Side-chain replacements in a nanobody against an ArnR1-like protein

The target is the ArnR1-like winged helix-turn-helix domain-containing protein of Nitrososphaera viennensis.

Target sequence: MFHSSDAMSSPETRIGYLARVMKVLIENDGITVTNLAMLSRTNHKRCNVLLARLEQRGFVKIRTKGKRRYVILTERGTTFARRVVEVSQLQFWLCA

Starting nanobody, numbered sequentially along the chain: EVQLVESGGGLVQAGGSLRLSCVASGITSLSPTMAWYRQPPGNERDWVATINPEVELYADSVKGRFTVSRDNAKNTLYLQMNSLEPEDTATYYCWDRGRFIWGQGTLVTVSS

Modelled complex:
Amino acid sequence: MFHSSDAMSSPETRIGYLARVMKVLIENDGITVTNLAMLSRTNHKRCNVLLARLEQRGFVKIRTKGKRRYVILTERGTTFARRVVEVSQLQFWLCA
Amino acid sequence: EVQLVESGGGLVQAGGSLRLSCVASGITSLSPTMAWYRQPPGNERDWVATINPEVELYADSVKGRFTVSRDNAKNTLYLQMNSLEPEDTATYYCWDRGRFIWGQGTLVTVSS
Repeated sequence: MFHSSDAMSSPETRIGYLARVMKVLIENDGITVTNLAMLSRTNHKRCNVLLARLEQRGFVKIRTKGKRRYVILTERGTTFARRVVEVSQLQFWLCA
Repeated sequence: EVQLVESGGGLVQAGGSLRLSCVASGITSLSPTMAWYRQPPGNERDWVATINPEVELYADSVKGRFTVSRDNAKNTLYLQMNSLEPEDTATYYCWDRGRFIWGQGTLVTVSS
């Protein structure tokens, strides 16, 4: 039996969490917030906090259609997301 | 060689319409997620519209006036632009999300 987690609460670093979300956004532009949270193994509350910060900085656009909210990476957001994933991978290699 | 080729730009009076097209050369199909961006003169490239298998999404500034669509049989992405305003003047770019490639752009100029 496998375990899944809706929240980042231990031992993953904040860069590790951010990298999981960024990787999902890179691979799934226009994803719903629900699916983003599920694929990133986080919960809606935590995901929405991050998305609000990303939107404020111009890294994502959030659009509502019907009852669903969709997330679009901007050009600035894509550059940011790739750098975050790269840093997370470097941290892994240095600590292994 | 894979390239996205936009066409359909030009000079149009305010209130007019244009239809932009984007087709990939060197591949057999567009990615499931495609987008339009635009770069007004002297400004950053800005998101216009996205289409994926579930949804079409628009920037607030173009909602109700622009329609993104695709024709999978022709491997072509479209942007129908109606009720054009001078503020819509920009170079319009096609973005293939899955391949992370941009088109060369097509200039749209809207005169008053």

Every structure and binding effect described here comes from computation, not experiment.

Problem: The binder's A59, in CDR2, grazes target R63. Its R97, in CDR3, lies against target I26 and D29, forms a salt bridge with D29 and hydrogen-bonds to the L25 and I26 backbone. Do A59V and R97L together impair binding?

Solution: Yes, predicted binding is impaired, so the starting sequence remains the working design. L97 still touches I26 and D29 and gains a backbone hydrogen bond to target R82, but arginine's polar contacts disappear, as does binder E56's salt bridge with target K65. V59 only grazes R63. Either replacement could be responsible.

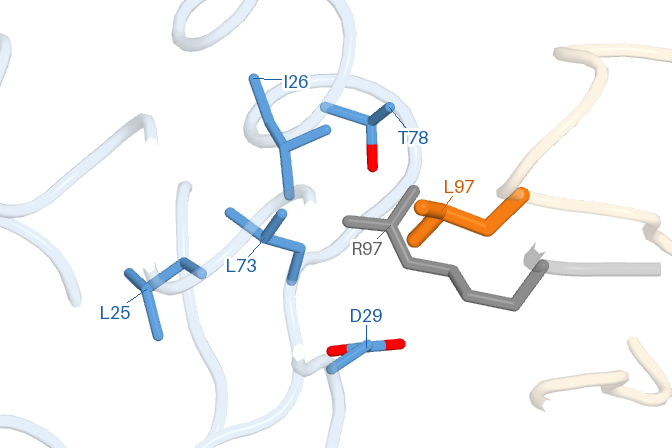
R97L near target L25, I26 and D29, with the old side chain gray, the new one orange and target residues blue. The close-ups each come from a single predicted structure, whose polar contacts are dashed; only those that persist from model to model count as bonds in the text.

Problem: In CDR2, V55 rests against target K65 and Y70, and L57 against Y70 and I72. If we swap in V55K and L57D, does the binder hold on any differently?

Solution: Yes, it is predicted to lose its hold badly, and no reliable complex emerges. Charged groups probably suit this largely nonpolar strand surface poorly, and K55 would sit beside the like-charged K65.

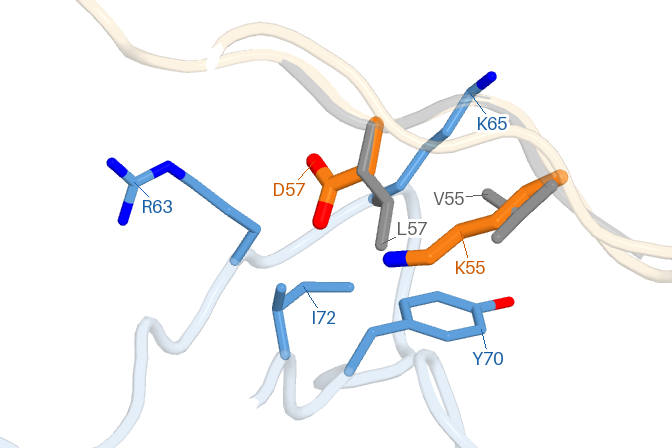
V55K and L57D laid onto the earlier design's pose, near target K65, Y70 and I72.

Problem: CDR1 residue T33 contacts target D29, while A59 grazes target R63. After T33A and A59Q, does the binder bind more or less avidly?

Solution: More avidly, the model suggests, and this variant becomes the working design. Q59 hydrogen-bonds to R63, while A33 scarcely reaches D29. Binder D46 gains a salt bridge with target K61, binder T50 a hydrogen bond to D29, and binder F100 contact with target T78, although R97 and F100 leave I26. Glutamine's amide plausibly helps, but the credit cannot be divided.

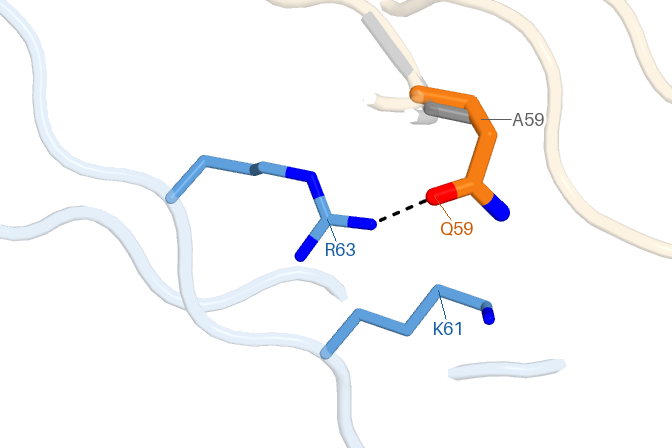
A59Q beside target K61 and R63.

Problem: L57 sits against target K65, Y70 and I72, and the backbone of Y58 hydrogen-bonds to target R63. Identify the impact of L57F and Y58K on binding strength.

Solution: Predicted strength decreases sharply, with no trustworthy binding mode. A rigid ring may not fit leucine's space, and K58 would add positive charge near an already basic strand.

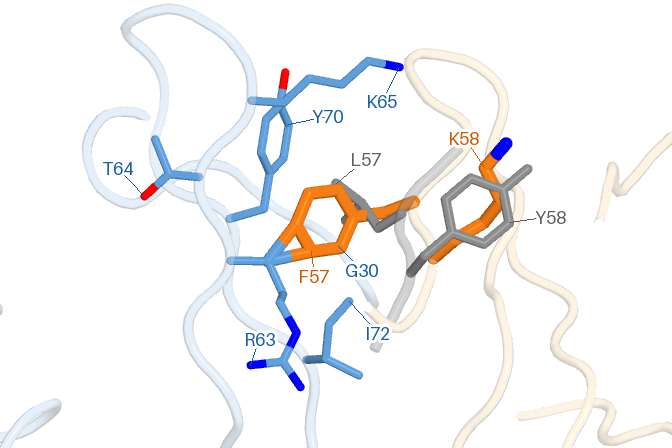
L57F and Y58K near target R63, K65, Y70 and I72.

Problem: In CDR2, T50 touches target I72 and hydrogen-bonds to D29, while E54 skims target R68 and Y70. Would you expect T50R and E54D to destabilise the complex?

Solution: Yes, it is likely to be greatly destabilised, and the model cannot place the binder with confidence. Arginine may be too long for the space against I72, though shortening E54 could also contribute.

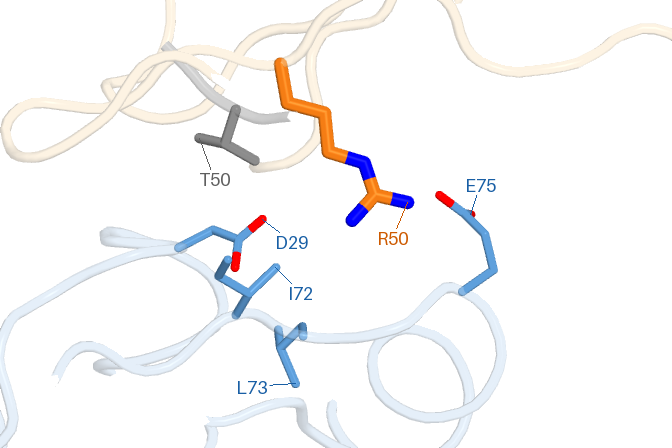
T50R near target D29, I72 and L73.

Problem: N52, in CDR2, hydrogen-bonds to the backbone of target D29. R97 now contacts target D29 and L73, with a salt bridge to the first and a hydrogen bond to the backbone of the second. How do N52L and R97P affect the thermodynamic favourability of binding?

Solution: Predicted favourability goes up, and both replacements enter the working design. L52 nestles against target G30 and Y70, and P97 against D29. The old polar contacts vanish, along with the hydrogen bonds from binder T50 to D29 and from the E56 backbone to K65. New nonpolar contact, a stiffer CDR3 or both may outweigh those losses.

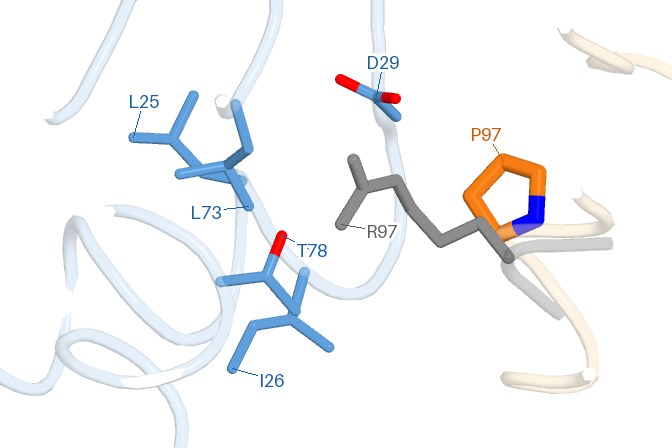
R97P near target I26, D29 and L73.

Problem: L52 lies against target G30 and Y70, and V55 against target K65 and Y70. Do L52W and V55N impair binding?

Solution: Yes, predicted binding is severely impaired, leaving no dependable arrangement of the chains. Tryptophan may overfill the space by G30, and asparagine would put a polar group where valine covers Y70.

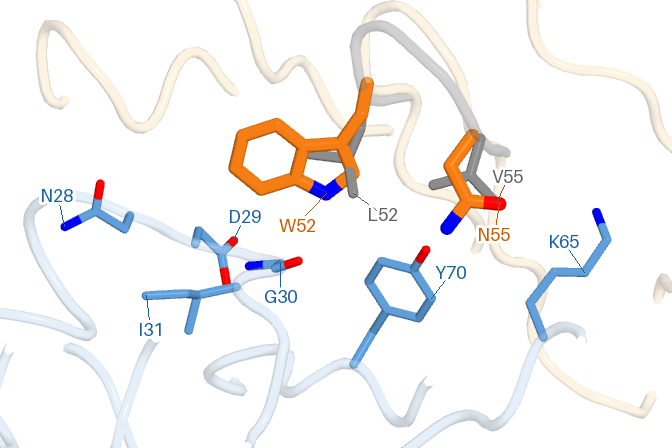
L52W and V55N laid onto the earlier design's pose, near target G30, K65 and Y70.

Problem: L52 touches target G30 and Y70, whereas CDR2 residue E56 only brushes target K65. With L52P and E56Y swapped in, does the binder hold on any differently?

Solution: Yes, its predicted hold is far weaker, and no convincing complex forms. Proline could distort CDR2 while giving up leucine's reach, although tyrosine may be at fault too.

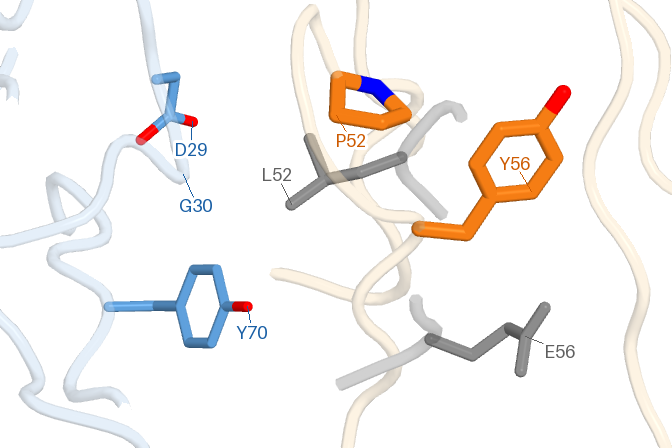
L52P and E56Y, shown with target D29, G30 and Y70.

Problem: L57 rests against target Y70, and CDR3 residue F100 against T78 and R82 on a target helix. After L57T and F100H, does the binder bind more or less avidly?

Solution: Much less avidly, by prediction, and its placement becomes uncertain. Both new side chains are smaller and more polar, so nonpolar contact probably suffers at one or both sites.

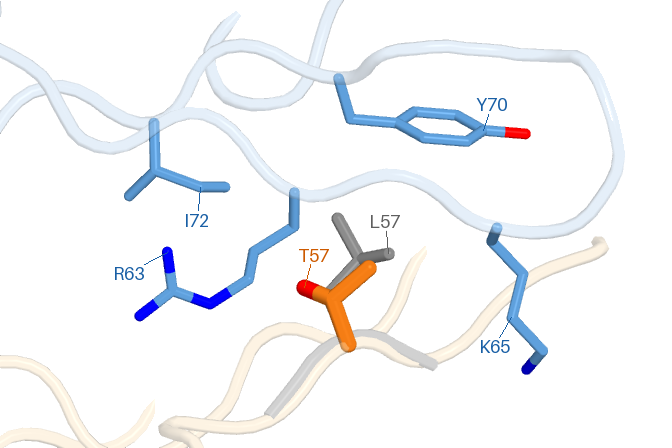
L57T laid onto the earlier design's pose, near target K65, Y70 and I72.

Problem: Y58 hydrogen-bonds to target R63 through its backbone. Identify the impact of Y58D on binding strength.

Solution: Predicted strength is essentially unaffected, and the working design keeps Y58. D58 makes the same hydrogen bond, and the binder's E56 backbone regains its bond to target K65. The ring appears dispensable here, plausibly because the contact runs through the main chain.

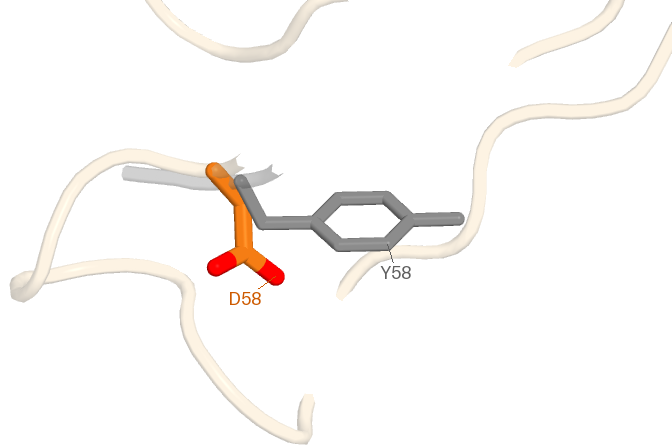
Y58D, with no target residue close enough to be drawn.

Problem: L52 contacts target G30 and Y70, and the Y58 backbone bonds to target R63. Would you expect L52R and Y58N to destabilise the complex?

Solution: Yes, heavy destabilisation is predicted, with no credible docking. Since position 58 accepts the similarly sized aspartate, suspicion falls mainly on the long, charged arginine in leucine's place, though that is an inference.

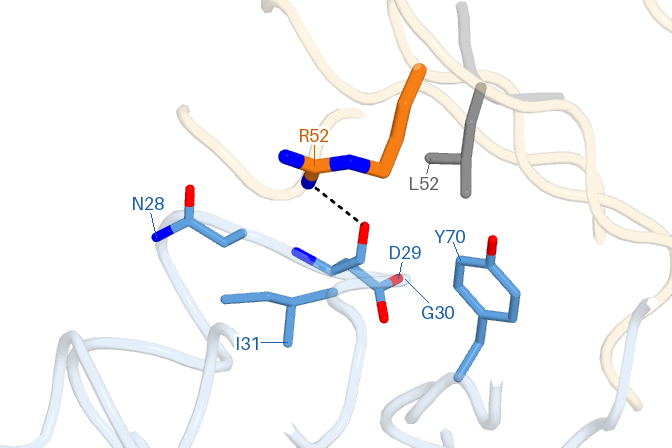
L52R near target D29, G30 and Y70.

Problem: G98, in CDR3, makes no lasting contact with the target. How does G98K affect the favourability of binding?

Solution: It goes up in the prediction, and K98 joins the working design. The lysine makes no lasting contact either, so the contacts do not explain the gain. Replacing a flexible glycine might steady the loop.

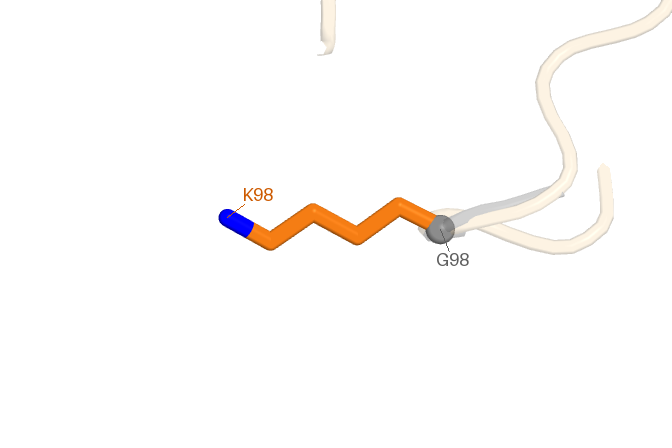
G98K, with no target residue near enough to appear.

Problem: E56 only brushes target K65. Does E56L impair binding?

Solution: Yes, predicted binding is greatly impaired. The L56 backbone hydrogen-bonds to K65, but binder L57 loses contact with target I72. These small shifts hardly account for so large a drop. Glutamate may help hold the loop's shape or complement the nearby positive charge.

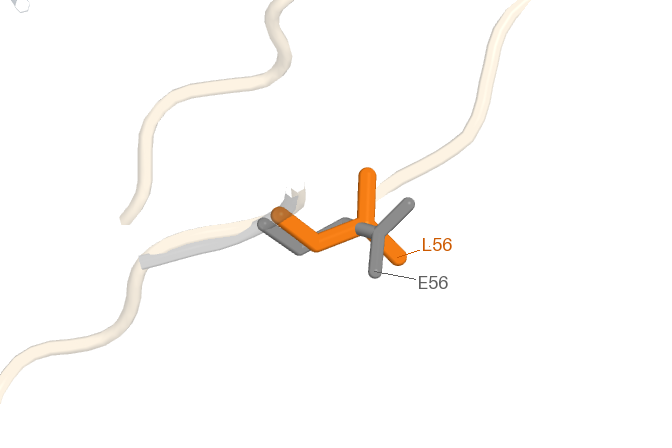
E56L, with no target residue within drawing range.

Problem: E56 skims target K65, while L57 lies against target Y70 and I72. If we swap in E56D and L57Q, does the binder hold on any differently?

Solution: Yes, the modelled hold is much poorer, and no binding mode can be trusted. Aspartate keeps the charge, so the polar glutamine on a nonpolar patch is a likely cause, but the shorter reach at 56 may also matter.

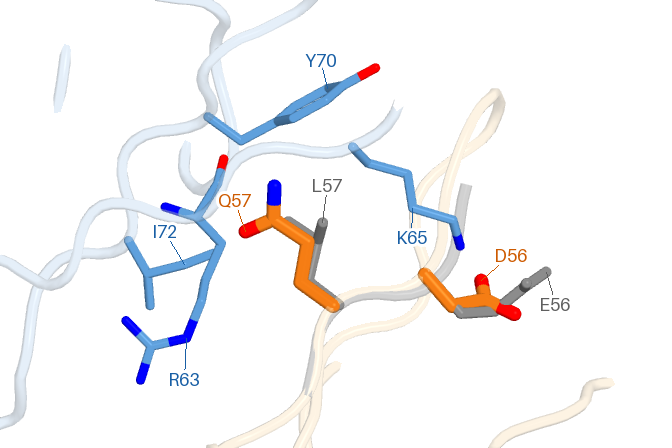
E56D and L57Q laid onto the earlier design's pose, near target K65, Y70 and I72.

Problem: Q59 hydrogen-bonds to target R63, and P97 sits against target D29. After Q59L and P97V, does the binder bind more or less avidly?

Solution: Far less avidly, according to the model, which finds no reliable fit. Leucine cannot make glutamine's side-chain hydrogen bond, and valine lacks proline's backbone constraint. Either loss could contribute.

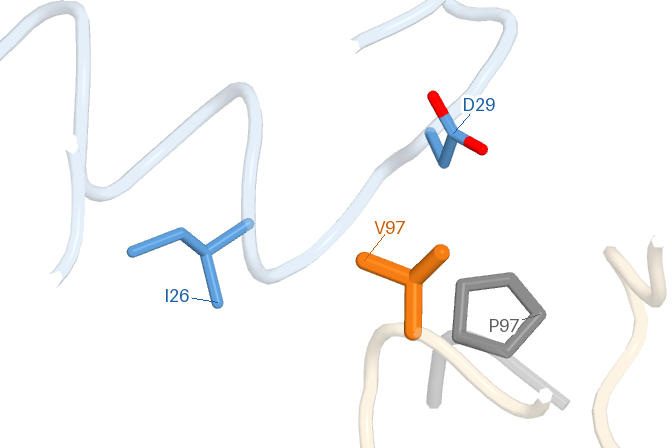
P97V near target I26 and D29.

Problem: T50 touches target I72, and the Y58 backbone bonds to target R63. Identify the impact of T50S and Y58F on binding strength.

Solution: Computed strength decreases steeply. S50 hardly reaches I72, F58 only grazes R63, and binder Q59 loses its hydrogen bond to R63, despite new contacts from binder E56 and L57 to target K65. Losing threonine's methyl group may loosen the fit, though this variant does not isolate it.

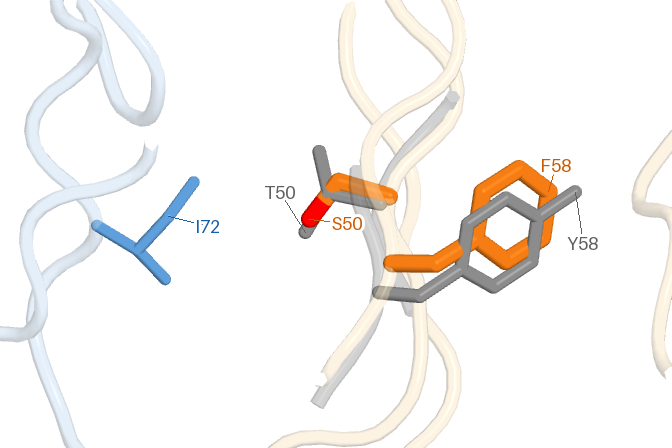
T50S and Y58F, shown with target I72.

Problem: T50 rests against target I72, and F100 against target T78 and R82. Would you expect T50S and F100L to destabilise the complex?

Solution: Yes, it is expected to be much less stable. S50 again all but loses I72, and L100 keeps R82 but not T78. Two poor variants sharing T50S suggest that the methyl matters, although the lost ring may add to the cost.

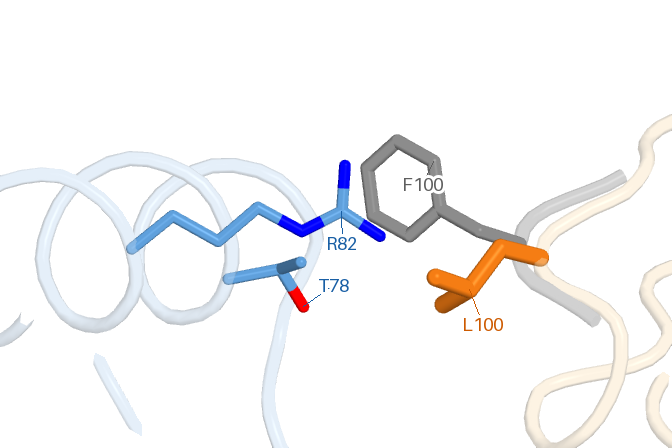
F100L beside target T78 and R82.

Problem: Q59 hydrogen-bonds to target R63. How does Q59R affect the favourability of binding?

Solution: Predicted favourability goes down. R59 merely grazes R63, and the hydrogen bond is gone. Glutamine can accept a hydrogen bond from the target's arginine, whereas another arginine cannot and probably repels it.

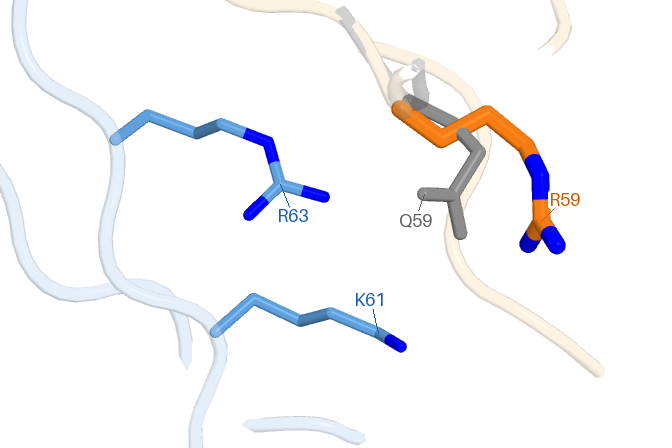
Q59R beside target K61 and R63.

Problem: P97 contacts target D29, and F100 contacts target T78 and R82. Do P97I and F100Q impair binding?

Solution: Yes, predicted binding is badly impaired, with no dependable complex. Isoleucine may let CDR3 lose its shape, and glutamine lacks the flat nonpolar face that phenylalanine offers the helix.

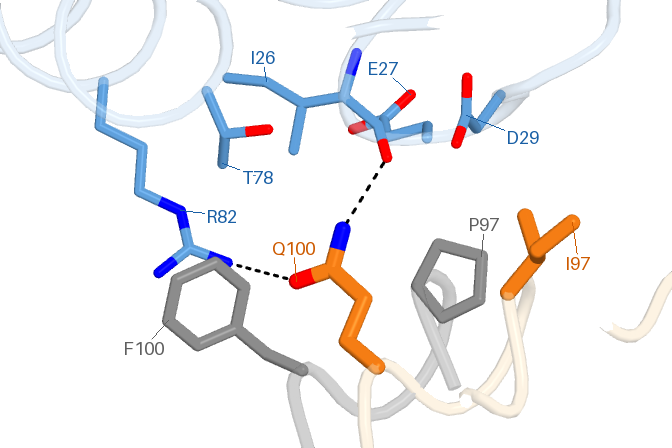
P97I and F100Q near target I26, D29, T78 and R82.

The best design overall carries T33A, N52L, A59Q, R97P and G98K. It is predicted to bind far better than the starting nanobody, with a confidently modelled interface.

Final sequence: EVQLVESGGGLVQAGGSLRLSCVASGITSLSPAMAWYRQPPGNERDWVATILPEVELYQDSVKGRFTVSRDNAKNTLYLQMNSLEPEDTATYYCWDPKRFIWGQGTLVTVSS

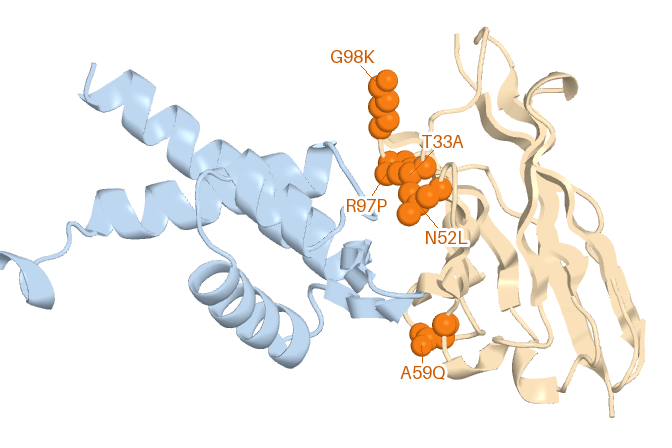
The whole final complex, with the target pale blue, the binder pale orange and side chains that differ from the start as orange spheres.

Against the target's Y70 and I72, the predictions favour modestly sized, largely nonpolar CDR2 side chains: T50, L52, V55 and L57. Beside target R63 they favour a neutral hydrogen-bond acceptor at binder position 59, backed by the main chain at 58 and a salt bridge from binder D60. In CDR3 they favour proline at 97 against target D29, lysine over glycine at 98, and phenylalanine at 100 against target T78 and R82. The framework also contributes, though these residues are never varied: binder W47 lies against target K61, R63 and I72, binder Y37 hydrogen-bonds to the target's L73 backbone, and binder R45 pairs with target E75.

The predictions argue against charged or bulky groups in the nonpolar CDR2 cluster, added polarity at 55 or 57, trimming T50 or F100, arginine at 59 and leucine in place of E56. Only the last two warnings rest on single replacements; the others come from pairs and are less certain.